# Redesigning a nanobody against RuvC

The starting design is a 116-residue nanobody that sits on a largely helical surface of RuvC, a crossover junction endodeoxyribonuclease from the Parcubacteria group.

Target sequence: MTILGIDPGTTRLGYAVVGGTRQHPVLLESGVIGNVRLAPAARLKAIYTELTLILSSAKPDAVAVEKVFFSKNTKTAMSIAEARGVILLTAAMAGHRVYEYAPQEIKIALTGIGNAGKAQVAGMVSALLHLTKPTYWDDESDAMAIAITGLVLEHDTNYKRSSV

Starting nanobody: EVQLQASGGGLVQAGGSLRLSCAASRSLSSFLAVGWYRQAPGKQRELVASITYGGFTNYPDSVKGRFAISRDNAENTVYLQMNSLKPEDTAVYYCNTIDFDMREFWGQGTQVTVSS

A model of the two together, with the target as the first chain:
Amino acid sequence: MTILGIDPGTTRLGYAVVGGTRQHPVLLESGVIGNVRLAPAARLKAIYTELTLILSSAKPDAVAVEKVFFSKNTKTAMSIAEARGVILLTAAMAGHRVYEYAPQEIKIALTGIGNAGKAQVAGMVSALLHLTKPTYWDDESDAMAIAITGLVLEHDTNYKRSSV
Amino acid sequence: EVQLQASGGGLVQAGGSLRLSCAASRSLSSFLAVGWYRQAPGKQRELVASITYGGFTNYPDSVKGRFAISRDNAENTVYLQMNSLKPEDTAVYYCNTIDFDMREFWGQGTQVTVSS
Repeated sequence: MTILGIDPGTTRLGYAVVGGTRQHPVLLESGVIGNVRLAPAARLKAIYTELTLILSSAKPDAVAVEKVFFSKNTKTAMSIAEARGVILLTAAMAGHRVYEYAPQEIKIALTGIGNAGKAQVAGMVSALLHLTKPTYWDDESDAMAIAITGLVLEHDTNYKRSSV
Repeated sequence: EVQLQASGGGLVQAGGSLRLSCAASRSLSSFLAVGWYRQAPGKQRELVASITYGGFTNYPDSVKGRFAISRDNAENTVYLQMNSLKPEDTAVYYCNTIDFDMREFWGQGTQVTVSS
């Protein structure tokens, strides 16, 4: 099973394609898309274009995205919501199912702890995927965590999550 | 529903060891994570150890290196090995599970008392 995880909550969108089983996940590809130096509309177009290429080449079984909770910083929240809208649309147009996960669900899936810190989650990502360079993968590390969450939760025979 | 039964508590001298057990009414493979929490009088319940479905463990610094969580899928039982016990480890210990639907289940506690 192959999951594309996307983290729209930073200056760039991190993505990761993770395959294998929840016991033995494998990182197939990762990177960043959506150059923040572009004007807003051009950035959204770049996200669409780059994500379309990733979807066509990786052909994941599902796309996983972090749920957004807007309690602070309205400008950042709007930018994240716009990018998420493009991600959802692009996946839907390509016929891919999208799953959304709350930050707490991601933490539990990676660490078993709902209030885990960023370092704990990143450490588990590195351990599960056997990464050798964890310090330079901040944007991609969050996307890897999201992809692993999809792999974990979508392989449970009793699991029934809503998709968008 | 899930039933969890914790056992193995008791009185032990500082520096001693105890092994707690938590028997589950359902296969351990149906849980995303299993953990041990403790609550001392007048304190909030705190995590002591957790183990995920993949066998990865997490510990707070206060017990790291002294406590070890493990599981036996054949017996549907989770263990907490507690070594080098200190008086501050005195608490009621609870086992907890989280399934893949993110539902939490709690066992009844077992008392651990560490005397100096």

Numbering is sequential along each chain, not by antibody convention. All structures and outcomes here are computed predictions, unverified by experiment.

The initial interface is mostly hydrophobic. In CDR1, Leu32 rests against target Ile108, Ala109 and Val152. CDR2 stretches from target Arg22 to Ile113, with the binder's Phe56 covering target Met124 and Leu128. In CDR3, Ile98, Phe100 and Met102 lie along a patch that includes target Ile108, Val152 and Leu153. Each variant is built from and compared with the best design so far, called the template.

## 1. Leu32Phe and Ala33Gln

Leu32Phe with Ala33Gln is a large predicted loss for binding. Leu32 already fits against target Ile108, Ala109 and Val152, while Ala33 grazes target Gly112. Enlarging both may crowd CDR1, although the variant has no reliable pose to confirm this.

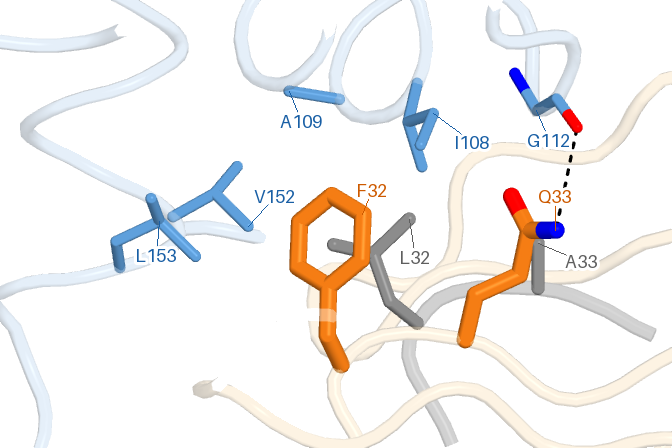
Leu32Phe and Ala33Gln, with old side chains gray, new ones orange, and target Ile108, Ala109, Gly112 and Val152 blue. Only one of the repeated predictions is pictured each time, with dashes for its possible hydrogen bonds; some don't hold up in repeat predictions, and the text doesn't count them.

## 2. Ile98Lys and Met102Trp

In the model, Ile98Lys with Met102Trp seems to hurt binding badly. Both original residues contact target Ile108, and Met102 also reaches target Glu105 and Leu153. The variant cannot be placed confidently; a charge and a bulky indole may suit this mostly nonpolar patch poorly.

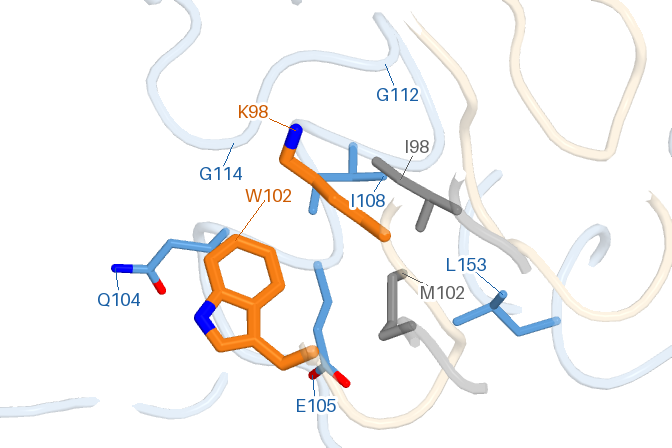
Ile98Lys and Met102Trp beside target Glu105, Ile108 and Leu153.

## 3. Tyr53Glu and Asp101Gln

For Tyr53Glu with Asp101Gln, the model expects binding to fall sharply. Tyr53 lies against target Arg22 and Val152 and hydrogen-bonds to that arginine's backbone, whereas Asp101 only brushes the target. Losing the ring is the likelier cause, but no dependable pose emerges.

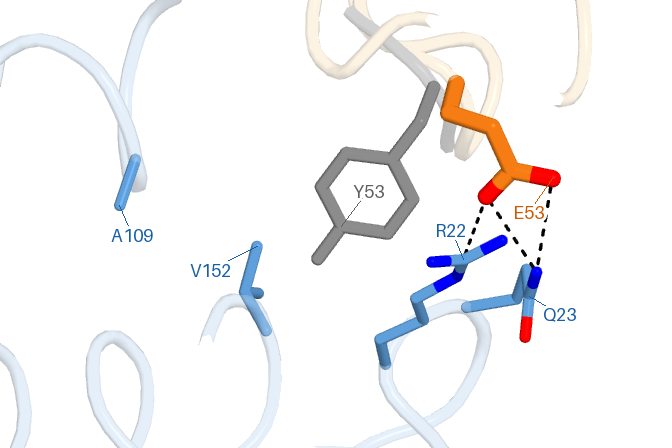
Tyr53Glu near target Arg22, Gln23 and Val152.

## 4. Phe56Leu and Phe100Trp

The Phe56Leu, Phe100Trp variant is predicted to bind less strongly than the template. Its placement is uncertain. Leucine may cover target Met124 and Leu128 less fully, and tryptophan may overfill the space Phe100 occupies beside target Arg22 and Val152.

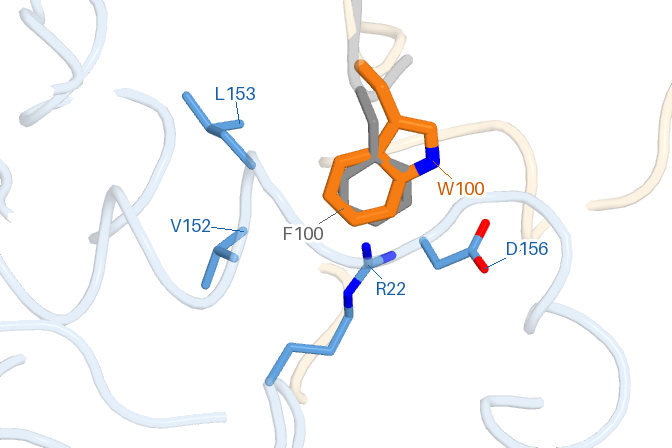
Phe100Trp near target Arg22, Val152 and Leu153.

## 5. Ser50Asp and Asn58Arg

Ser50Asp with Asn58Arg is a large loss for computed binding. Asn58 hydrogen-bonds to the backbone of target Thr111 and contacts target Ile113; Ser50 skims both. No trustworthy pose results, perhaps because charged groups are costly to bury beside isoleucine.

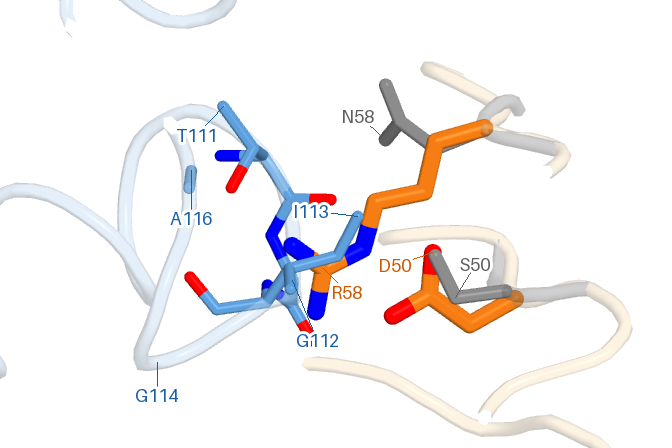
Ser50Asp and Asn58Arg, laid onto the earlier pose, near target Thr111 and Ile113.

## 6. Gly54Phe and Asn58Trp

Gly54Phe with Asn58Trp seems to help modelled binding. Gly54 has no steady contact, but phenylalanine reaches target Met124 and Leu128, taking over the latter from the binder's Phe56. Trp58 gives up the hydrogen bond to target Thr111 and stays against Ile113. Extra buried nonpolar surface probably outweighs that bond, though neither mutation is tested alone. This variant becomes the template.

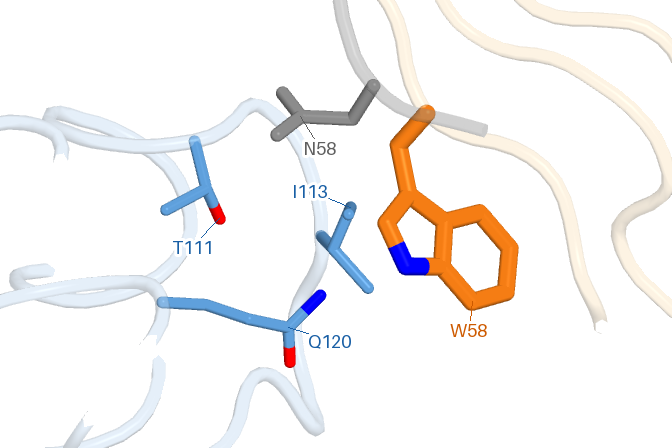
Asn58Trp beside target Thr111, Ile113 and Gln120.

## 7. Thr52Tyr and Phe56Leu

With Thr52Tyr and Phe56Leu, binding is expected to fall steeply. In the template, Thr52 and Phe56 both touch target Thr111, and Phe56 also meets target Met124. The new pose is unresolved, but tyrosine may be too large here, and leucine again removes an aromatic face.

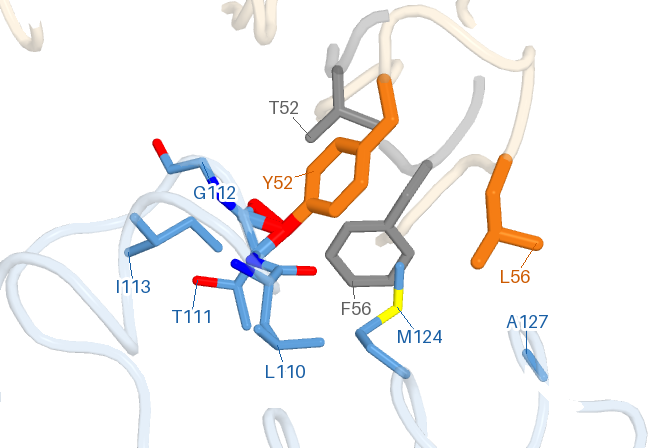
Thr52Tyr and Phe56Leu near target Thr111 and Met124.

## 8. Trp58Leu and Phe100Trp

The Trp58Leu, Phe100Trp variant appears in the model to bind more weakly than the template. Leu58 still touches target Ile113, but Trp100 leaves target Arg22 and Val152 for Tyr159, and the nanobody shifts. Its Phe54 picks up target Arg22 and Val152, while its Tyr53 loses both, hydrogen bond included. The larger ring may be unseating CDR2.

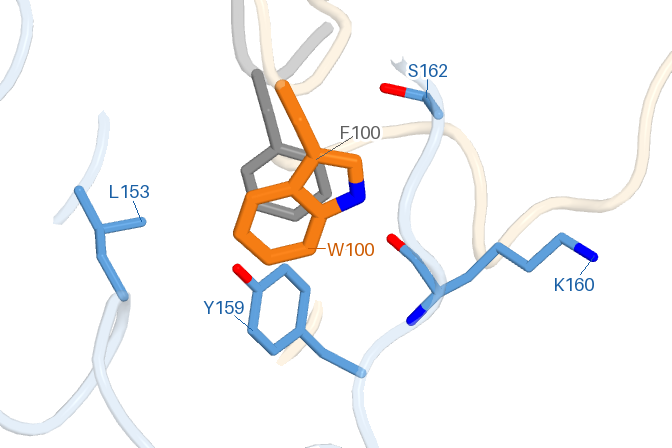
Phe100Trp near target Leu153 and Tyr159, with the old binder laid onto the new pose.

## 9. Ala33Val and Asp101Phe

Ala33Val with Asp101Phe is a predicted gain for binding. Valine settles against target Gly112, whose lack of a side chain leaves room for a small branched neighbour. Phe101 reaches target Thr157 and Lys160, where aspartate has no lasting contact. These additions apparently outweigh Tyr53 losing target Val152 and Phe54 losing target Met124. Both mutations carry forward.

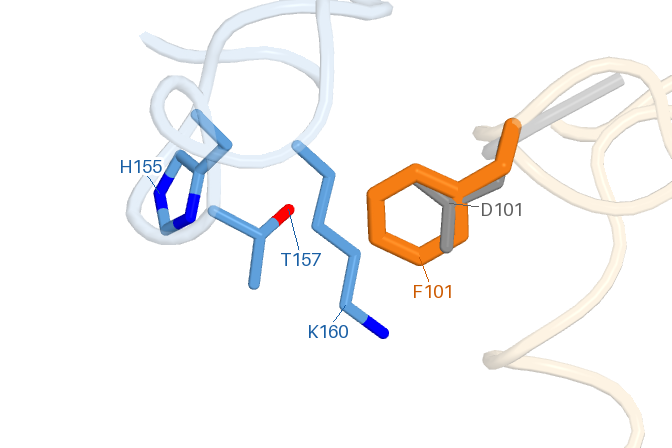
Asp101Phe beside target His155, Thr157 and Lys160.

## 10. Leu32Phe and Met102Phe

Leu32Phe with Met102Phe seems to hurt predicted binding severely. Leu32 and Met102 share target Ile108, so rigid rings at both positions may compete for space. Without a credible pose, their effects cannot be separated.

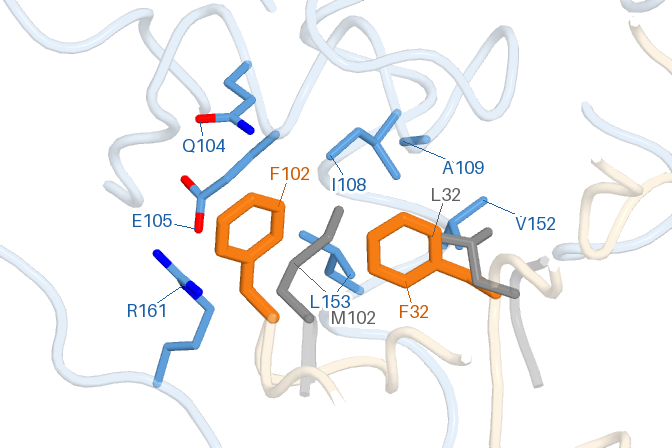
Leu32Phe and Met102Phe around target Glu105, Ile108, Ala109 and Leu153.

## 11. Leu32Phe, Tyr53Ile and Phe56Leu

For Leu32Phe, Tyr53Ile and Phe56Leu together, the model expects a large fall in binding. It finds no settled pose. Isoleucine's side chain cannot reproduce the hydrogen bond Tyr53 now makes to target Gln23. The other mutations, facing target Ile108 and Met124 respectively, recur from earlier losses and are equally suspect.

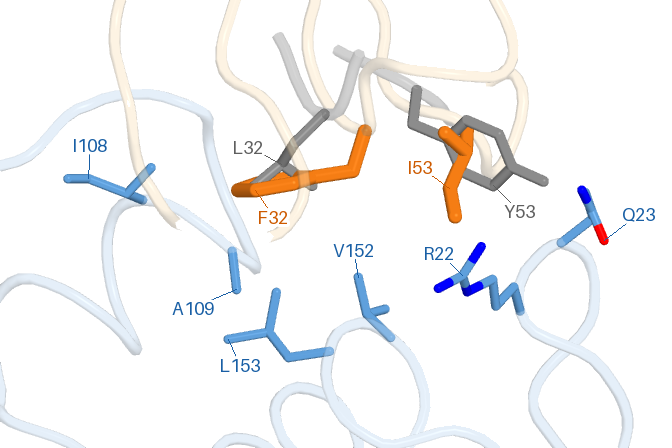
Leu32Phe and Tyr53Ile near target Arg22, Gln23, Ile108 and Ala109.

## 12. Phe100Asn and Phe101Tyr

The Phe100Asn, Phe101Tyr variant is computed to bind less strongly than the template. Tyr101 hydrogen-bonds to target Thr157 and the Tyr159 backbone, but Asn100 makes only glancing contacts where phenylalanine lies against target Arg22 and Val152. The binder's Leu32 also trades target Ala109 for Leu153. The new hydrogen bonds apparently cannot repay the lost packing.

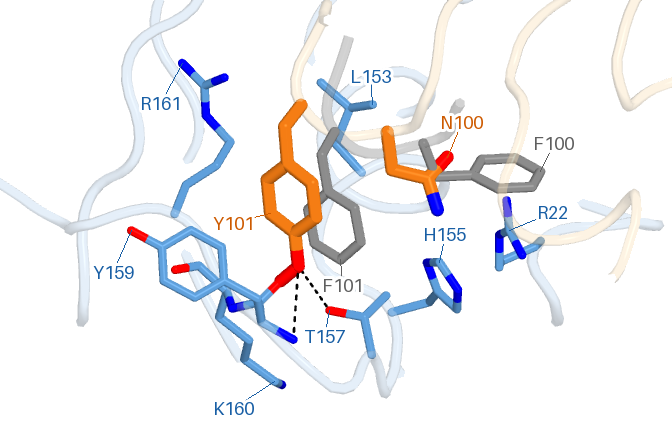
Phe100Asn and Phe101Tyr among target Arg22, Thr157, Tyr159 and Arg161.

## 13. Tyr53Leu, Phe100Asp and Met102Phe

Together, Tyr53Leu, Phe100Asp and Met102Phe are a gain for modelled binding. Asp100 forms a salt bridge with target Arg22, touches Leu153 and hydrogen-bonds through its own backbone to target Arg161. Its charge may supply what the similarly sized asparagine lacks.

Leu53 gives up tyrosine's hydrogen bond but contacts target Arg22, Gln23 and Val152, while the binder's Ser29 gains a backbone hydrogen bond to that arginine. Phe102 keeps methionine's partners, suggesting that variant 10 suffers from Leu32Phe or from the pairing. All three mutations enter the template.

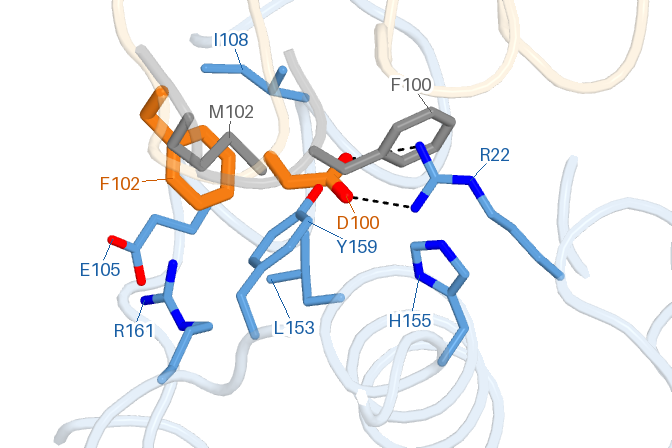
Phe100Asp and Met102Phe with target Arg22, Glu105, Ile108, Leu153 and Arg161.

## 14. Leu32Met, Phe54Tyr and Phe101Trp

Combining Leu32Met, Phe54Tyr and Phe101Trp seems to hurt computed binding. Met32 loses target Ile108 while gaining Ala109 and Val152. Tyr54 keeps the ring's current neighbours, target Gln23, Leu110, Leu128 and Val152, and hydrogen-bonds to the Ala109 backbone. Trp101 hydrogen-bonds to target Tyr159 but loses Arg161. These mixed changes do not clearly explain the result.

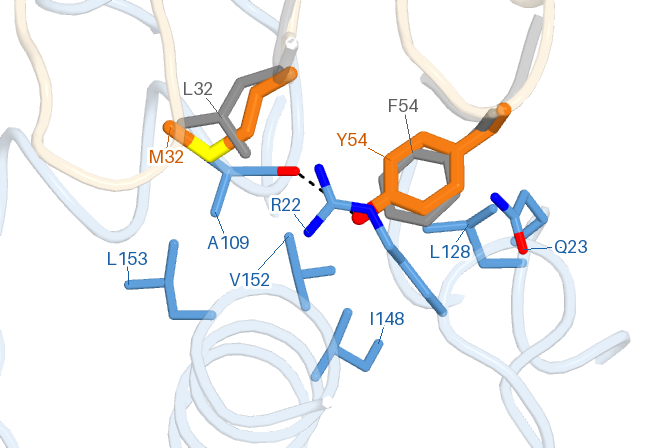
Leu32Met and Phe54Tyr near target Gln23, Ala109, Leu128 and Val152.

## 15. Phe54Leu and Phe102Trp

For Phe54Leu with Phe102Trp, binding is expected to drop greatly. No convincing pose remains. Leucine may underfill the space by target Leu110, Leu128 and Val152, while tryptophan, as in variant 2, may be too bulky for target Glu105, Ile108 and Leu153.

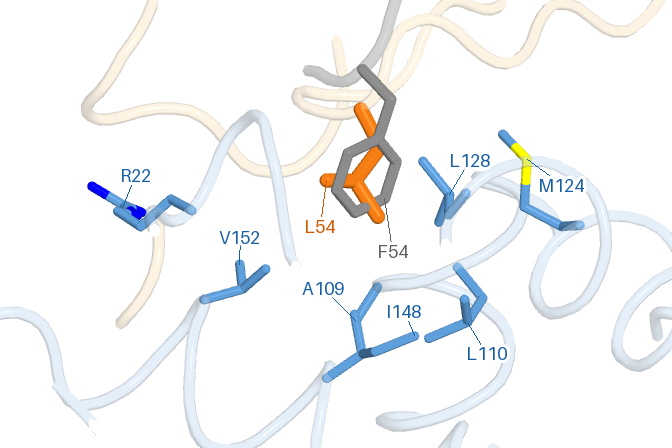
Phe54Leu among target Leu110, Leu128 and Val152.

## 16. Ser29Pro and Phe54His

The Ser29Pro, Phe54His variant is predicted to bind about as strongly as the template. Pro29 preserves the backbone hydrogen bond to target Arg22. His54 loses target Leu110 and Val152 but hydrogen-bonds to the Arg22 backbone, while the binder's Leu53 loses target Gln23 and Val152. The polar gain may offset the reduced packing. The template is retained.

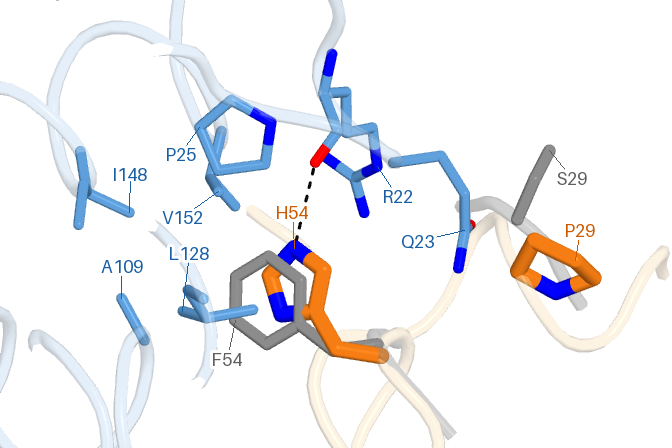
Ser29Pro and Phe54His near target Arg22, Gln23 and Leu128.

## 17. Phe31Arg and Thr52Asn

Phe31Arg with Thr52Asn is a computed gain for binding. Asn52 exchanges threonine's contact with target Thr111 for a hydrogen bond to the Leu110 backbone. Phe31 only grazes target Arg22, and Arg31, with no steady contact, may better suit an exposed position. The backbone hydrogen bond to target Arg22 passes from binder Ser29 to Ser30, and Phe56 loses target Leu128. Either mutation could be responsible; both are kept.

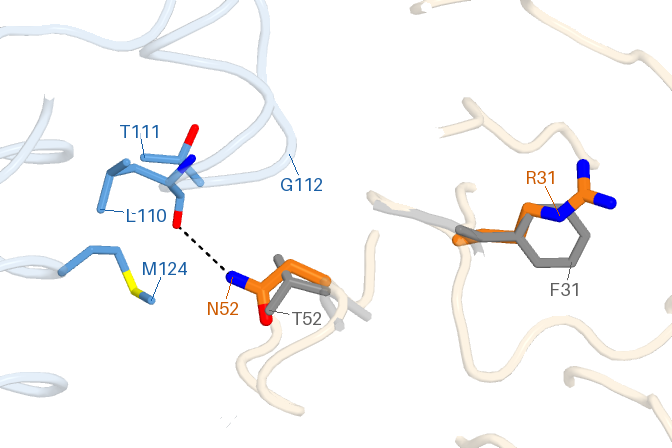
Phe31Arg and Thr52Asn, shown with target Leu110, Thr111 and Met124.

## 18. Leu53Lys and Phe102Leu

Leu53Lys with Phe102Leu seems to hurt modelled binding greatly. Leu53 lies against target Arg22, Gln23 and Val152, so lysine could bring like charges together. Leu102 may also cover target Ile108 and Leu153 less well. The pose is too uncertain to check either idea.

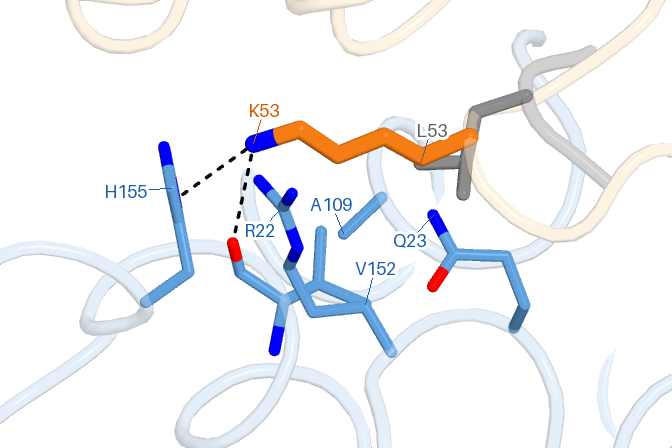
Leu53Lys beside target Arg22, Gln23 and Val152.

## The final design

Variant 17 is the best design, with a confidently modelled interface and far better predicted binding than the start. It carries Phe31Arg, Ala33Val, Thr52Asn, Tyr53Leu, Gly54Phe, Asn58Trp, Phe100Asp, Asp101Phe and Met102Phe.

Final sequence: EVQLQASGGGLVQAGGSLRLSCAASRSLSSRLVVGWYRQAPGKQRELVASINLFGFTWYPDSVKGRFAISRDNAENTVYLQMNSLKPEDTAVYYCNTIDDFFREFWGQGTQVTVSS

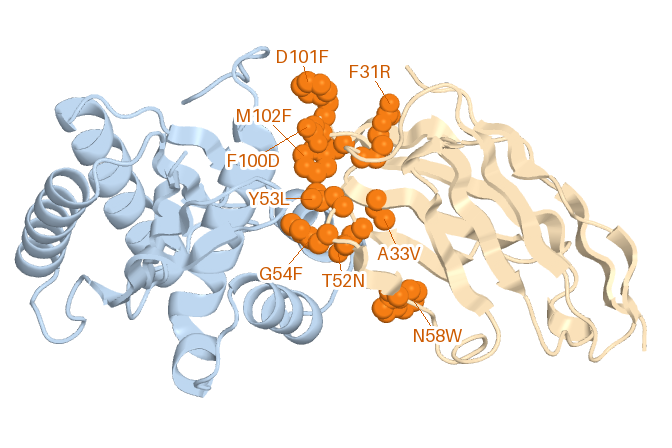
The final complex, with the target pale blue, the binder pale orange and mutated side chains as orange spheres.

## What this target wants from a binder

The predictions favor close hydrophobic packing on the helices. Binder Leu32, Ile98 and Phe102 gather around target Ile108; a ring at binder position 54 faces target Leu128; and Phe56 covers target Met124 and Ala127. Alongside them, binder Val33 and Trp58 meet the target loop at Gly112 and Ile113.

The favored polar contacts centre on target Arg22, which receives a salt bridge from binder Asp100 and a backbone hydrogen bond from CDR1, with the binder's nonpolar Leu53 beside it. A small amide at binder position 52 suits the backbone of target Leu110.

The predictions disfavor variants with phenylalanine at binder position 32, leucine at 56, tryptophan at 100 or 102, or a charge at 53, although each is tested only alongside other mutations. They also caution against assuming that an added hydrogen bond will make up for lost packing.